# Side-chain swaps in an antibody Fv against a SpoU-type methyltransferase

The starting design was an antibody Fv modelled against a bacterial tRNA/rRNA methyltransferase SpoU type domain-containing protein, with both chains resting on a surface made mostly of loops. All structures and binding effects were computed, and experiments might show otherwise.

Target: MRVKKITELNRLSVEEFKSEPKTPLIIVLDNVRSLNNIGSVFRTSDAFLVEAVYLCGITATPPNVEIHKTALGAENSVAWAYYSDTDQAVEELKKNGYTLCAVEQAQNSIMLDELQLDSTKKYAVILGNEVKGVQQDVVSRCDCCVEIPQYGTKHSLNVSVAAGMVIWEFSKQLK

Starting design: VH: QVQLVQSGAELKKPGSSVKVSCKASGYDFTYYFMNWVKQAPGQGLEWIGRILPYADSTHYNQDFKDKATLTVDKSTNTAYMELSSLRSEDTAVYYCAREYDESLLDWGQGTLVTVSS VL: DIQMTQSPSTLSASVGDRVTITCKASENIDNYLSWYQQKPGKAPKLLIYGASNLQTGVPSRFSGSGSGTDFTLTISSLQPDDFATYYCGQIAVDPITFGQGTKVEVK

Backbone model:
Amino acid sequence: MRVKKITELNRLSVEEFKSEPKTPLIIVLDNVRSLNNIGSVFRTSDAFLVEAVYLCGITATPPNVEIHKTALGAENSVAWAYYSDTDQAVEELKKNGYTLCAVEQAQNSIMLDELQLDSTKKYAVILGNEVKGVQQDVVSRCDCCVEIPQYGTKHSLNVSVAAGMVIWEFSKQLK
Amino acid sequence: QVQLVQSGAELKKPGSSVKVSCKASGYDFTYYFMNWVKQAPGQGLEWIGRILPYADSTHYNQDFKDKATLTVDKSTNTAYMELSSLRSEDTAVYYCAREYDESLLDWGQGTLVTVSS
Amino acid sequence: DIQMTQSPSTLSASVGDRVTITCKASENIDNYLSWYQQKPGKAPKLLIYGASNLQTGVPSRFSGSGSGTDFTLTISSLQPDDFATYYCGQIAVDPITFGQGTKVEVK
């Protein structure tokens, strides 16, 4: 086995990315505080051709040097929009026919490893504040709650790590 | 160099209003939250609210939602805070502070607002 | 709202002393805590962000530690320039809240 050279990877340019058909998936950041987490979500969203990232409430926007440190320019390829309140983003997504999934540890959640998506639908996934999680009234307006099974000593995953797991699984099923 | 330069001290009568300015330079004003903080004489710090110039989006401390109004003028890179129906307990130094790197990094020099009859 | 409680309210110390100030949050705030220094007639100055990260230009005698609800600011060897009031502040969730302050004064 040989590690590929950078020249063998055939990555898209920013302009090619913008015209490339996207995974029918939007990532909503509900009051995410950490600039590093925001940038990491952009980088993952670029990798899997996510349609857009919605930045809600206290969530900072590009351009930002600290976001760039983890996004590495992905904030310039992936489409994004800002909403003053997460409820505004939720209303627009419902109006446009997206199925909404909150990523939380909630009653009647669907475990990520048991989740079966409908490939004819388009989805929005909501990730929450590092401390408070996804706002309860936002969770209540979602069509489902997706939970990542955990067995260790910590009560939760880093939000960008959780985003990575969810983006991978949705991208895989929505091909 | 980031600089936040606030307007000068104000002496006001009860019931009037005041508009404090905060002129920003040395960074892209549009994309960073500008926060406002109150410090009454001899007291600690109390957050009033923030505004994102990009979207004119405001978030207020509930205690100030009927007292303070935050606006921006992007053409002059200036943030404003208006205090209405002034009372003696509004006497304080008011700071603008730029939110950066998950903290309030850059602060204006403060504006003393004195409300007395 | 998340209440931030500092201890002590006032601390008398001499140059060269090790100074420790504590800050307790009423709820978990992970590491979204900052420490500010304020001298009379001046704006607060950021010292520590993210509980433990030293802001550029701040002397290395300042350090921060803690996560969750219990946080500490330490000055390893107090200097004359360090006599001031210190505030902790959380930015994890709205409203942003600050501790009541700790005045460090000459003994």
């Amino acid at each position: 086995m040989r590690v590929k050279k950078i020249t063998e990877l055939n990555r898209l340019s920013v302009e090619e990315f913008k015209s490339e058909p996207k995974t029918p998936l939007i990532i909503v950041l509900d009051n995410v505080r950490s600039l590093n987490n925001i940038g990491s979500v952009f980088r993952t969203s670029d990798a899997f051709l996510v349609e857009a990232v919605y930045l809600c409430g206290i969530t900072a926007t590009p351009p930002n040097v600290e976001i760039h440190k983890t996004a590495l320019g992905a904030e310039n390829s992936v489409a994004w929009a800002y909403y003053s309140d997460t409820d505004q983003a939720v209303e627009e997504l419902k109006k446009n026919g997206y199925t909404l999934c909150a990523v939380e540890q909630a009653q009647n959640s669907i475990m990520l490893d048991e989740l079966q998506l409908d490939s004819t639908k388009k989805y929005a996934v909501i990730l929450g504040n590092e401390v408070k999680g996804v706002q309860q009234d936002v969770v209540s307006r979602c069509d489902c709650c997706v939970e990542i099974p955990q067995y260790g000593t910590k009560h939760s995953l880093n939000v960008s790590v959780a985003a990575g797991m969810v983006i991978w699984e949705f991208s895989k099923q929505l091909k | 160099q980031v600089q936040l330069v606030q307007s000068g001290a104000e002496l006001k009568k009860p019931g009037s209003s005041v508009k404090v300015s905060c002129k920003a330079s040395g960074y892209d004003f549009t994309y960073y939250f500008m926060n406002w903080v109150k410090q009454a004489p001899g007291q600690g710090l109390e957050w009033i609210g923030r505004i994102l110039p990009y979207a004119d989006s405001t978030h207020y401390n509930q205690d100030f939602k009927d007292k303070a109004t935050l606006t921006v003028d992007k053409s002059t890179n200036t943030a404003y805070m208006e205090l209405s129906s002034l009372r003696s307990e509004d006497t304080a130094v008011y700071y603008c502070a730029r939110e950066y790197d998950e903290s309030l990094l850059d602060w204006g020099q403060g504006t003393l607002v004195t409300v007395s009859s | 709202d998340i209440q931030m409680t500092q201890s002590p309210s006032t601390l008398s110390a001499s140059v060269g002393d090790r100074v420790t100030i504590t800050c307790k949050a009423s709820e978990n705030i992970d590491n979204y805590l900052s420490w500010y220094q304020q001298k009379p007639g001046k704006a607060p100055k950021l010292l520590i962000y993210g509980a433990s990260n030293l802001q550029t230009g701040v002397p290395s005698r300042f350090s921060g530690s803690g996560s969750g609800t219990d946080f500490t600011l330490t000055i390893s060897s107090l200097q004359p320039d360090d006599f001031a009031t210190y505030y902790c502040g959380q930015i994890a969730v709205d409203p942003i809240t600050f501790g009541q302050g700790t005045k460090v004064e000459v003994k």

Binder residues carry H: (heavy) or L: (light) and are numbered sequentially along each chain; target residues have no prefix.

CDR-H1 lay against Ile58 and Pro63, while CDR-H2 covered Gly57, Trp80, Tyr82 and Ser84. In CDR-H3, H:Glu99 formed a salt bridge with Arg33, H:Asp101 sat against Glu66, and H:Glu102 hydrogen-bonded to Ser34 and the Leu35 backbone. The light chain met Arg33, Ser34 and the stretch from Asn129 to Lys132. This design was the first reference, and each variant was built on and compared with the reference of the time.

1. L:Val93→Gln gave a far poorer predicted binder. The CDR-L3 valine had rested against Lys132, and with glutamine the Fv could not be placed reliably. A compact nonpolar group may suit the lysine's hydrocarbon stem better than a longer, polar one.

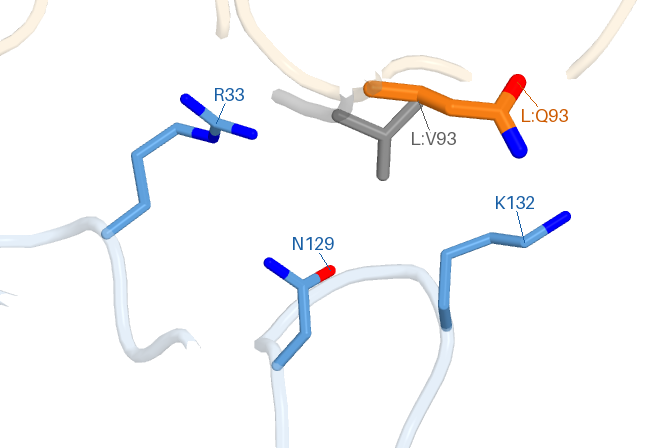
L:Val93→Gln, with the old side chain in gray, the new one in orange, and target residues Arg33, Asn129 and Lys132 in blue. Throughout, dashed lines are the polar contacts of just the one model drawn; a bond that most other predictions lack is treated as absent in the text.

2. H:Tyr31→Trp + H:Ser57→Leu was expected to hurt greatly. H:Tyr31 had leaned on Pro63, and H:Ser57 had hydrogen-bonded to Tyr82 and Ser84. No dependable binding arrangement emerged. Both swaps added bulk, so crowding at either site was plausible.

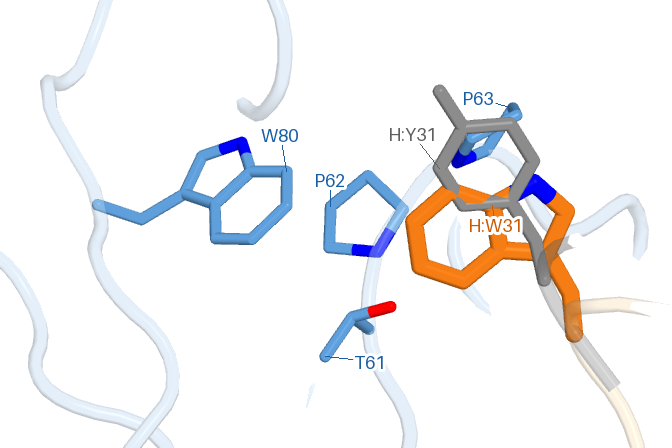
H:Tyr31→Trp beside Thr61, Pro62, Pro63 and Trp80.

3. H:Asp101→His + L:Asp30→Ser produced a better predicted binder and became the reference. Histidine kept the packing against Glu66 and replaced a close pairing of negative charges with a hydrogen bond. L:Ser30 gave up most of the aspartate's contact with Val131, while H:Glu102 gained packing against Leu35. Relief of repulsion was the likeliest explanation, although the swaps were not tested separately.

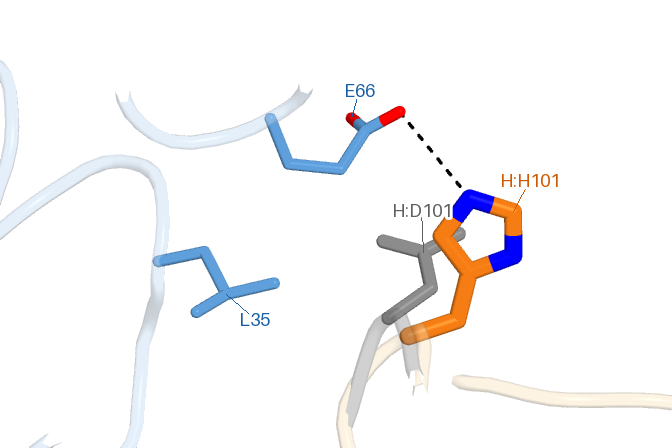
H:Asp101→His with Leu35 and Glu66.

4. With L:Asn28→Ile + L:Ile91→Tyr, the Fv was a poorer predicted binder. L:Ile28 only grazed Val131, like the asparagine before it, and L:Tyr91 retained the packing and backbone hydrogen bond to Arg33. Elsewhere, H:Ser57 lost its bond to Ser84, H:His59 reached Ile58, and the H:Glu102 backbone bonded to Arg33. These mixed shifts offered no clear cause.

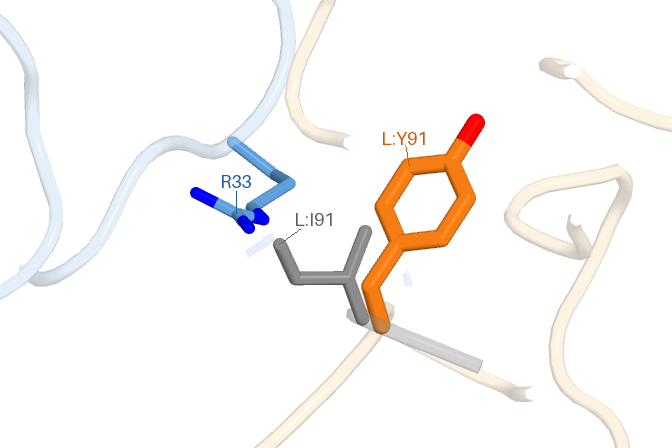
L:Ile91→Tyr next to Arg33.

5. L:Tyr32→Phe was expected to help and was carried forward. The CDR-L1 ring stayed against Arg33, Ser34 and Glu130 but no longer lay on Val131. The tyrosine's initial hydrogen bond to Glu130 was already absent from the reference, so removing the hydroxyl may have avoided burying an unpaired polar group.

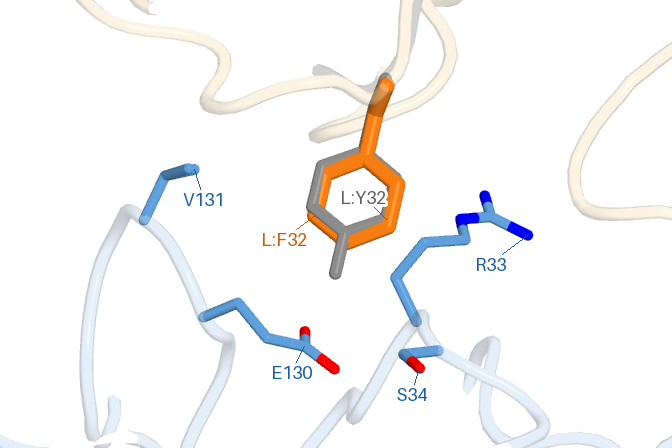
L:Tyr32→Phe among Arg33, Ser34, Glu130 and Val131.

6. H:Phe33→Tyr + L:Ser30→His made a much poorer predicted binder. H:Phe33 had pressed against Ile58, whereas L:Ser30 had hardly reached Val131, and the variant had no trustworthy docked position. A hydroxyl beside nonpolar Ile58 could have been costly, but so could the bulkier histidine.

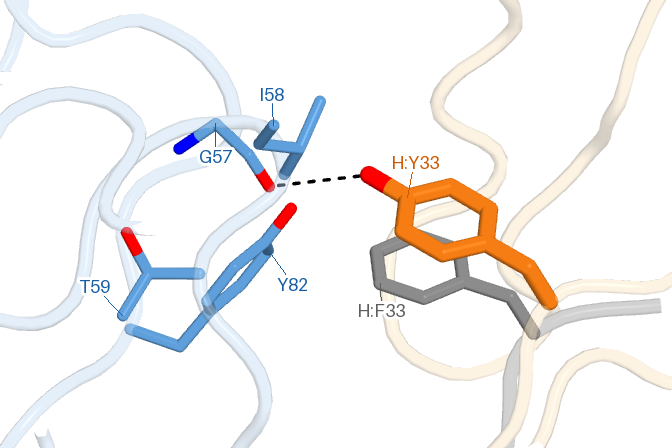
H:Phe33→Tyr near Gly57, Ile58, Thr59 and Tyr82.

7. H:His101→Leu left predicted binding about unchanged, and the reference kept histidine. Leucine lay against Glu66 without a hydrogen bond, and neighbouring H:Tyr100 added packing there. This suggested that avoiding a negative charge mattered more than the bond itself.

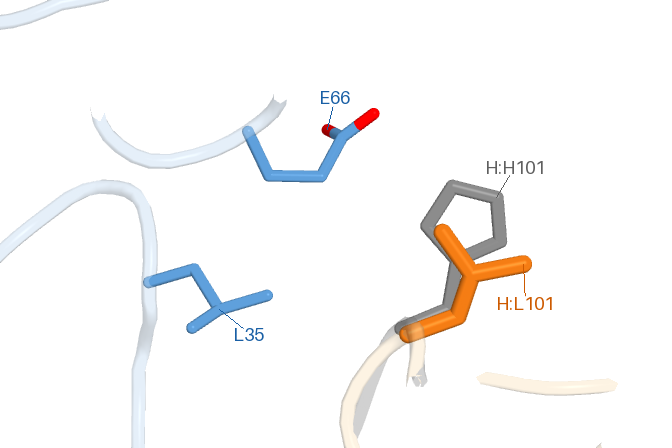
H:His101→Leu beside Leu35 and Glu66.

8. L:Glu27→Ser + L:Asn28→Met was expected to hurt. The salt bridge from L:Glu27 to Lys132 disappeared, and serine found no lasting contact. L:Met28 remained at the fringe of Val131. The lost charge pair probably outweighed new packing of L:Phe32 and L:Val93 against Val131, though a cost from methionine could not be excluded.

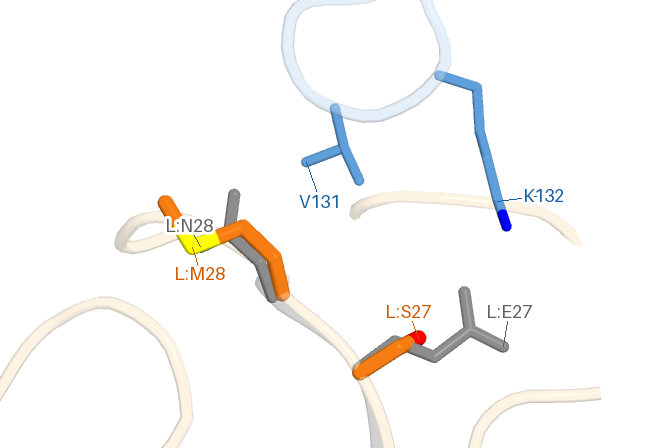
L:Glu27→Ser + L:Asn28→Met with Val131 and Lys132.

9. Combining H:His101→Asp + L:Ile91→Val yielded a poorer predicted binder. Aspartate put a negative charge back beside Glu66 in place of the hydrogen bond, while valine preserved both contacts with Arg33. Renewed repulsion fitted variants 3 and 7, but the smaller valine might also have contributed.

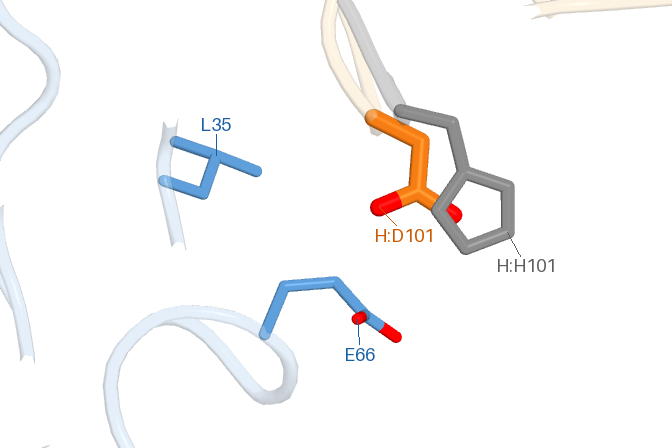
H:His101→Asp near Leu35 and Glu66.

10. The single swap H:His59→Thr was expected to hurt severely. The CDR-H2 histidine had rested on Gly57 and hydrogen-bonded to the Ser84 backbone. Threonine held no stable contact, and the bond from H:Ser57 to Ser84 also went. The shorter side chain apparently could not span this part of the site.

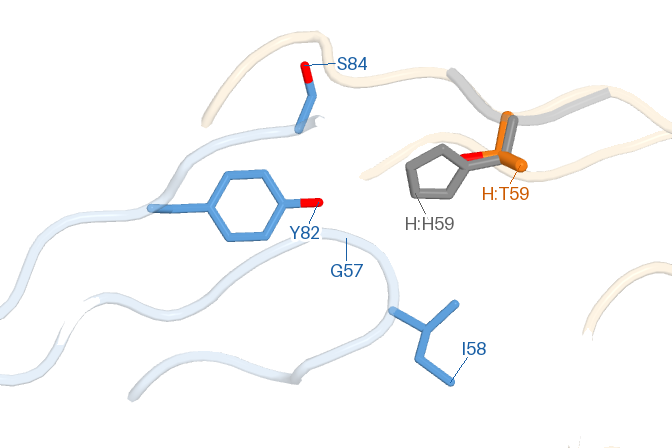
H:His59→Thr with Gly57, Ile58, Tyr82 and Ser84.

11. H:Tyr100→Arg + L:Phe32→Trp was a poorer predicted binder. H:Tyr100 had brushed Val65 and Glu66; arginine brushed only Glu66 and formed no salt bridge, while H:His101 lost its packing there. Tryptophan covered the same residues as phenylalanine. Looser contact at Glu66 or an oversized ring could have been responsible.

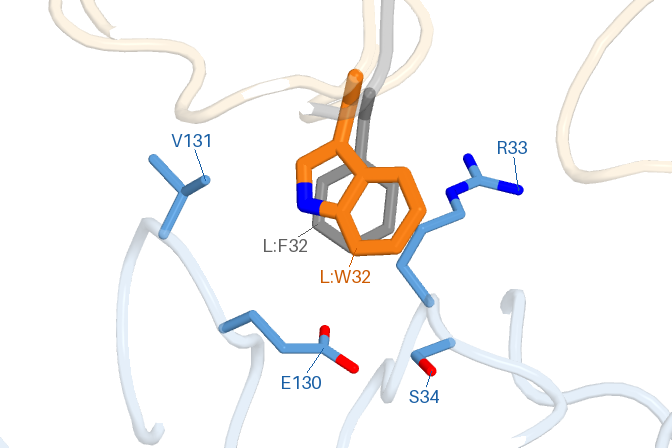
L:Phe32→Trp among Arg33, Ser34, Glu130 and Val131.

12. H:His101→Asp + L:Phe32→Leu was expected to hurt greatly. The swaps removed the histidine bonded to Glu66 and the ring lying across Arg33, Ser34 and Glu130, and the complex could not be modelled with confidence. The drop exceeded that of variant 9, which shared the aspartate, hinting that leucine replaced the flat ring poorly.

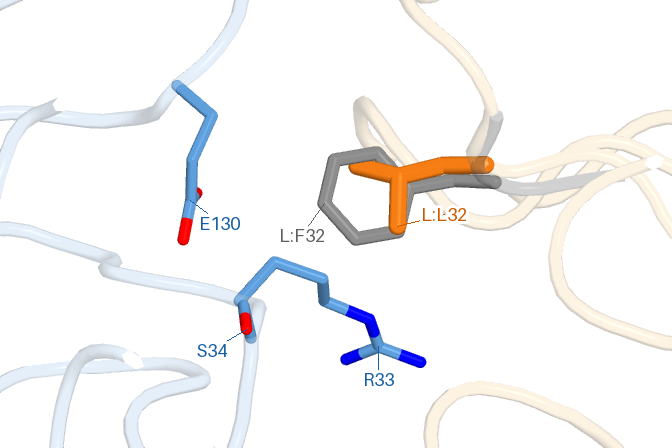
L:Phe32→Leu beside Arg33, Ser34 and Glu130.

13. In CDR-H1, H:Tyr31→Arg + H:Tyr32→Phe gave a far poorer predicted binder. Arginine still lay against Pro63, and the faint contacts of H:Tyr32 with Pro63, Asn64 and Val65 narrowed to Asn64. H:Ser57 lost its bond to Ser84, while H:His59 gained packing against Ile58 and L:Val93 against Val131. Proline often favors an aromatic partner, but the contacts did not explain so large a drop.

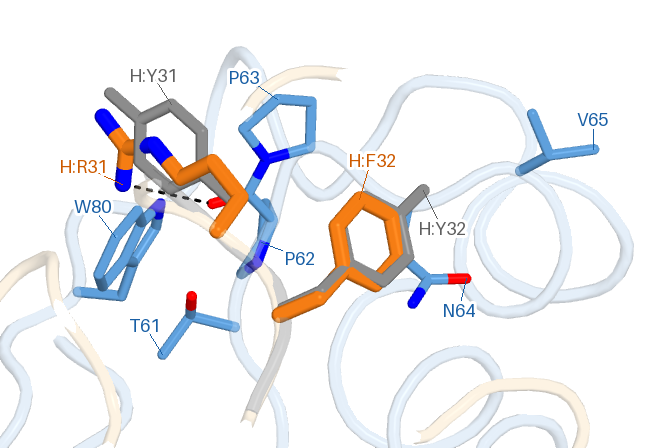
H:Tyr31→Arg + H:Tyr32→Phe with Thr61 through Val65 and Trp80.

14. H:Tyr32→Asp + H:Ser57→Ala was expected to help, and both swaps entered the reference. H:Asp32 only skimmed Asn64, dropping the tyrosine's marginal contacts with Pro63 and Val65. Alanine stayed against Tyr82 and Ser84 without serine's hydrogen bonds, which therefore seemed dispensable. A methyl group may suit the Tyr82 ring, but neither swap could be credited alone.

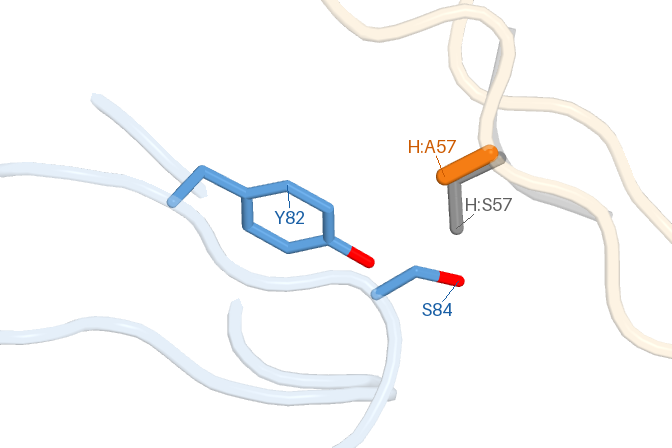
H:Ser57→Ala next to Tyr82 and Ser84.

15. L:Ile91→Val + L:Asp94→Thr resulted in a much poorer predicted binder. Valine kept the Arg33 contacts, and threonine, like aspartate, scarcely reached Ile58. However, H:Arg50 replaced H:Phe33 against Ile58. Losing that nonpolar pairing may have mattered, though which swap caused the shift was unresolved.

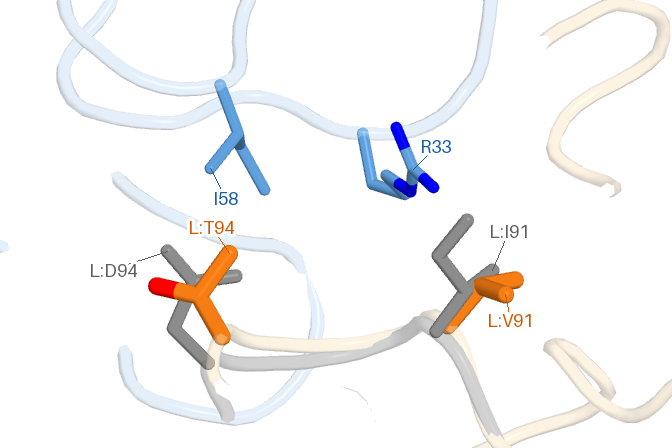
L:Ile91→Val + L:Asp94→Thr with Arg33 and Ile58.

The best design was variant 14, a far better predicted binder than the start, with a confidently modelled interface. It carried H:Tyr32→Asp + H:Ser57→Ala + H:Asp101→His + L:Asp30→Ser + L:Tyr32→Phe.

Final design: VH: QVQLVQSGAELKKPGSSVKVSCKASGYDFTYDFMNWVKQAPGQGLEWIGRILPYADATHYNQDFKDKATLTVDKSTNTAYMELSSLRSEDTAVYYCAREYHESLLDWGQGTLVTVSS VL: DIQMTQSPSTLSASVGDRVTITCKASENISNFLSWYQQKPGKAPKLLIYGASNLQTGVPSRFSGSGSGTDFTLTISSLQPDDFATYYCGQIAVDPITFGQGTKVEVK

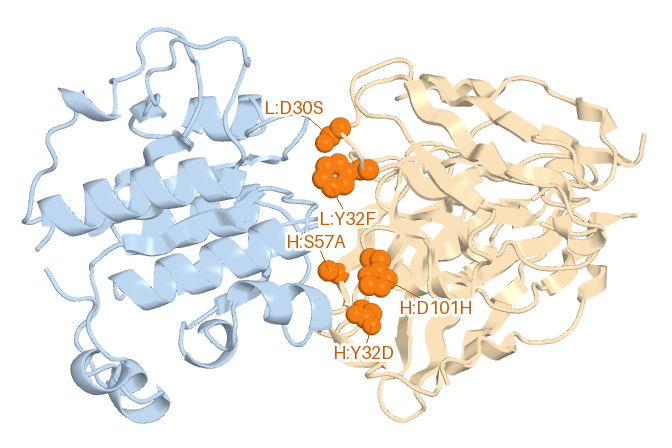
The whole final complex, with the target in pale blue, the binder in pale orange, and side chains that differ from the start as orange spheres.

Overall, the predictions favored a binder that matched the target's charges: glutamates at H:99 and L:27 facing Arg33 and Lys132, and histidine or leucine, rather than aspartate, at H:101 beside Glu66. Across Arg33, Ser34 and Glu130, they preferred phenylalanine at L:32. Nearby, the best design retained H:Glu102 against Arg33 through Leu35, backbone hydrogen bonds from L:Ile91 to Arg33 and L:Ala92 to Asn129, and compact, nonpolar L:Val93 against Lys132.

On the heavy-chain side, the favored arrangement had aromatic H:Tyr31 on Pro62 and Pro63, H:Phe33 on Ile58, and H:His59 bridging Gly57 and Ser84. H:Leu52, H:Tyr54, H:Ala55 and a small residue at H:57 surrounded Tyr82. The clearest swaps to avoid were L:Val93→Gln and H:His59→Thr. Paired swaps also argued, less directly, against replacing H:Tyr31, H:Phe33, L:Glu27 or L:Ile91.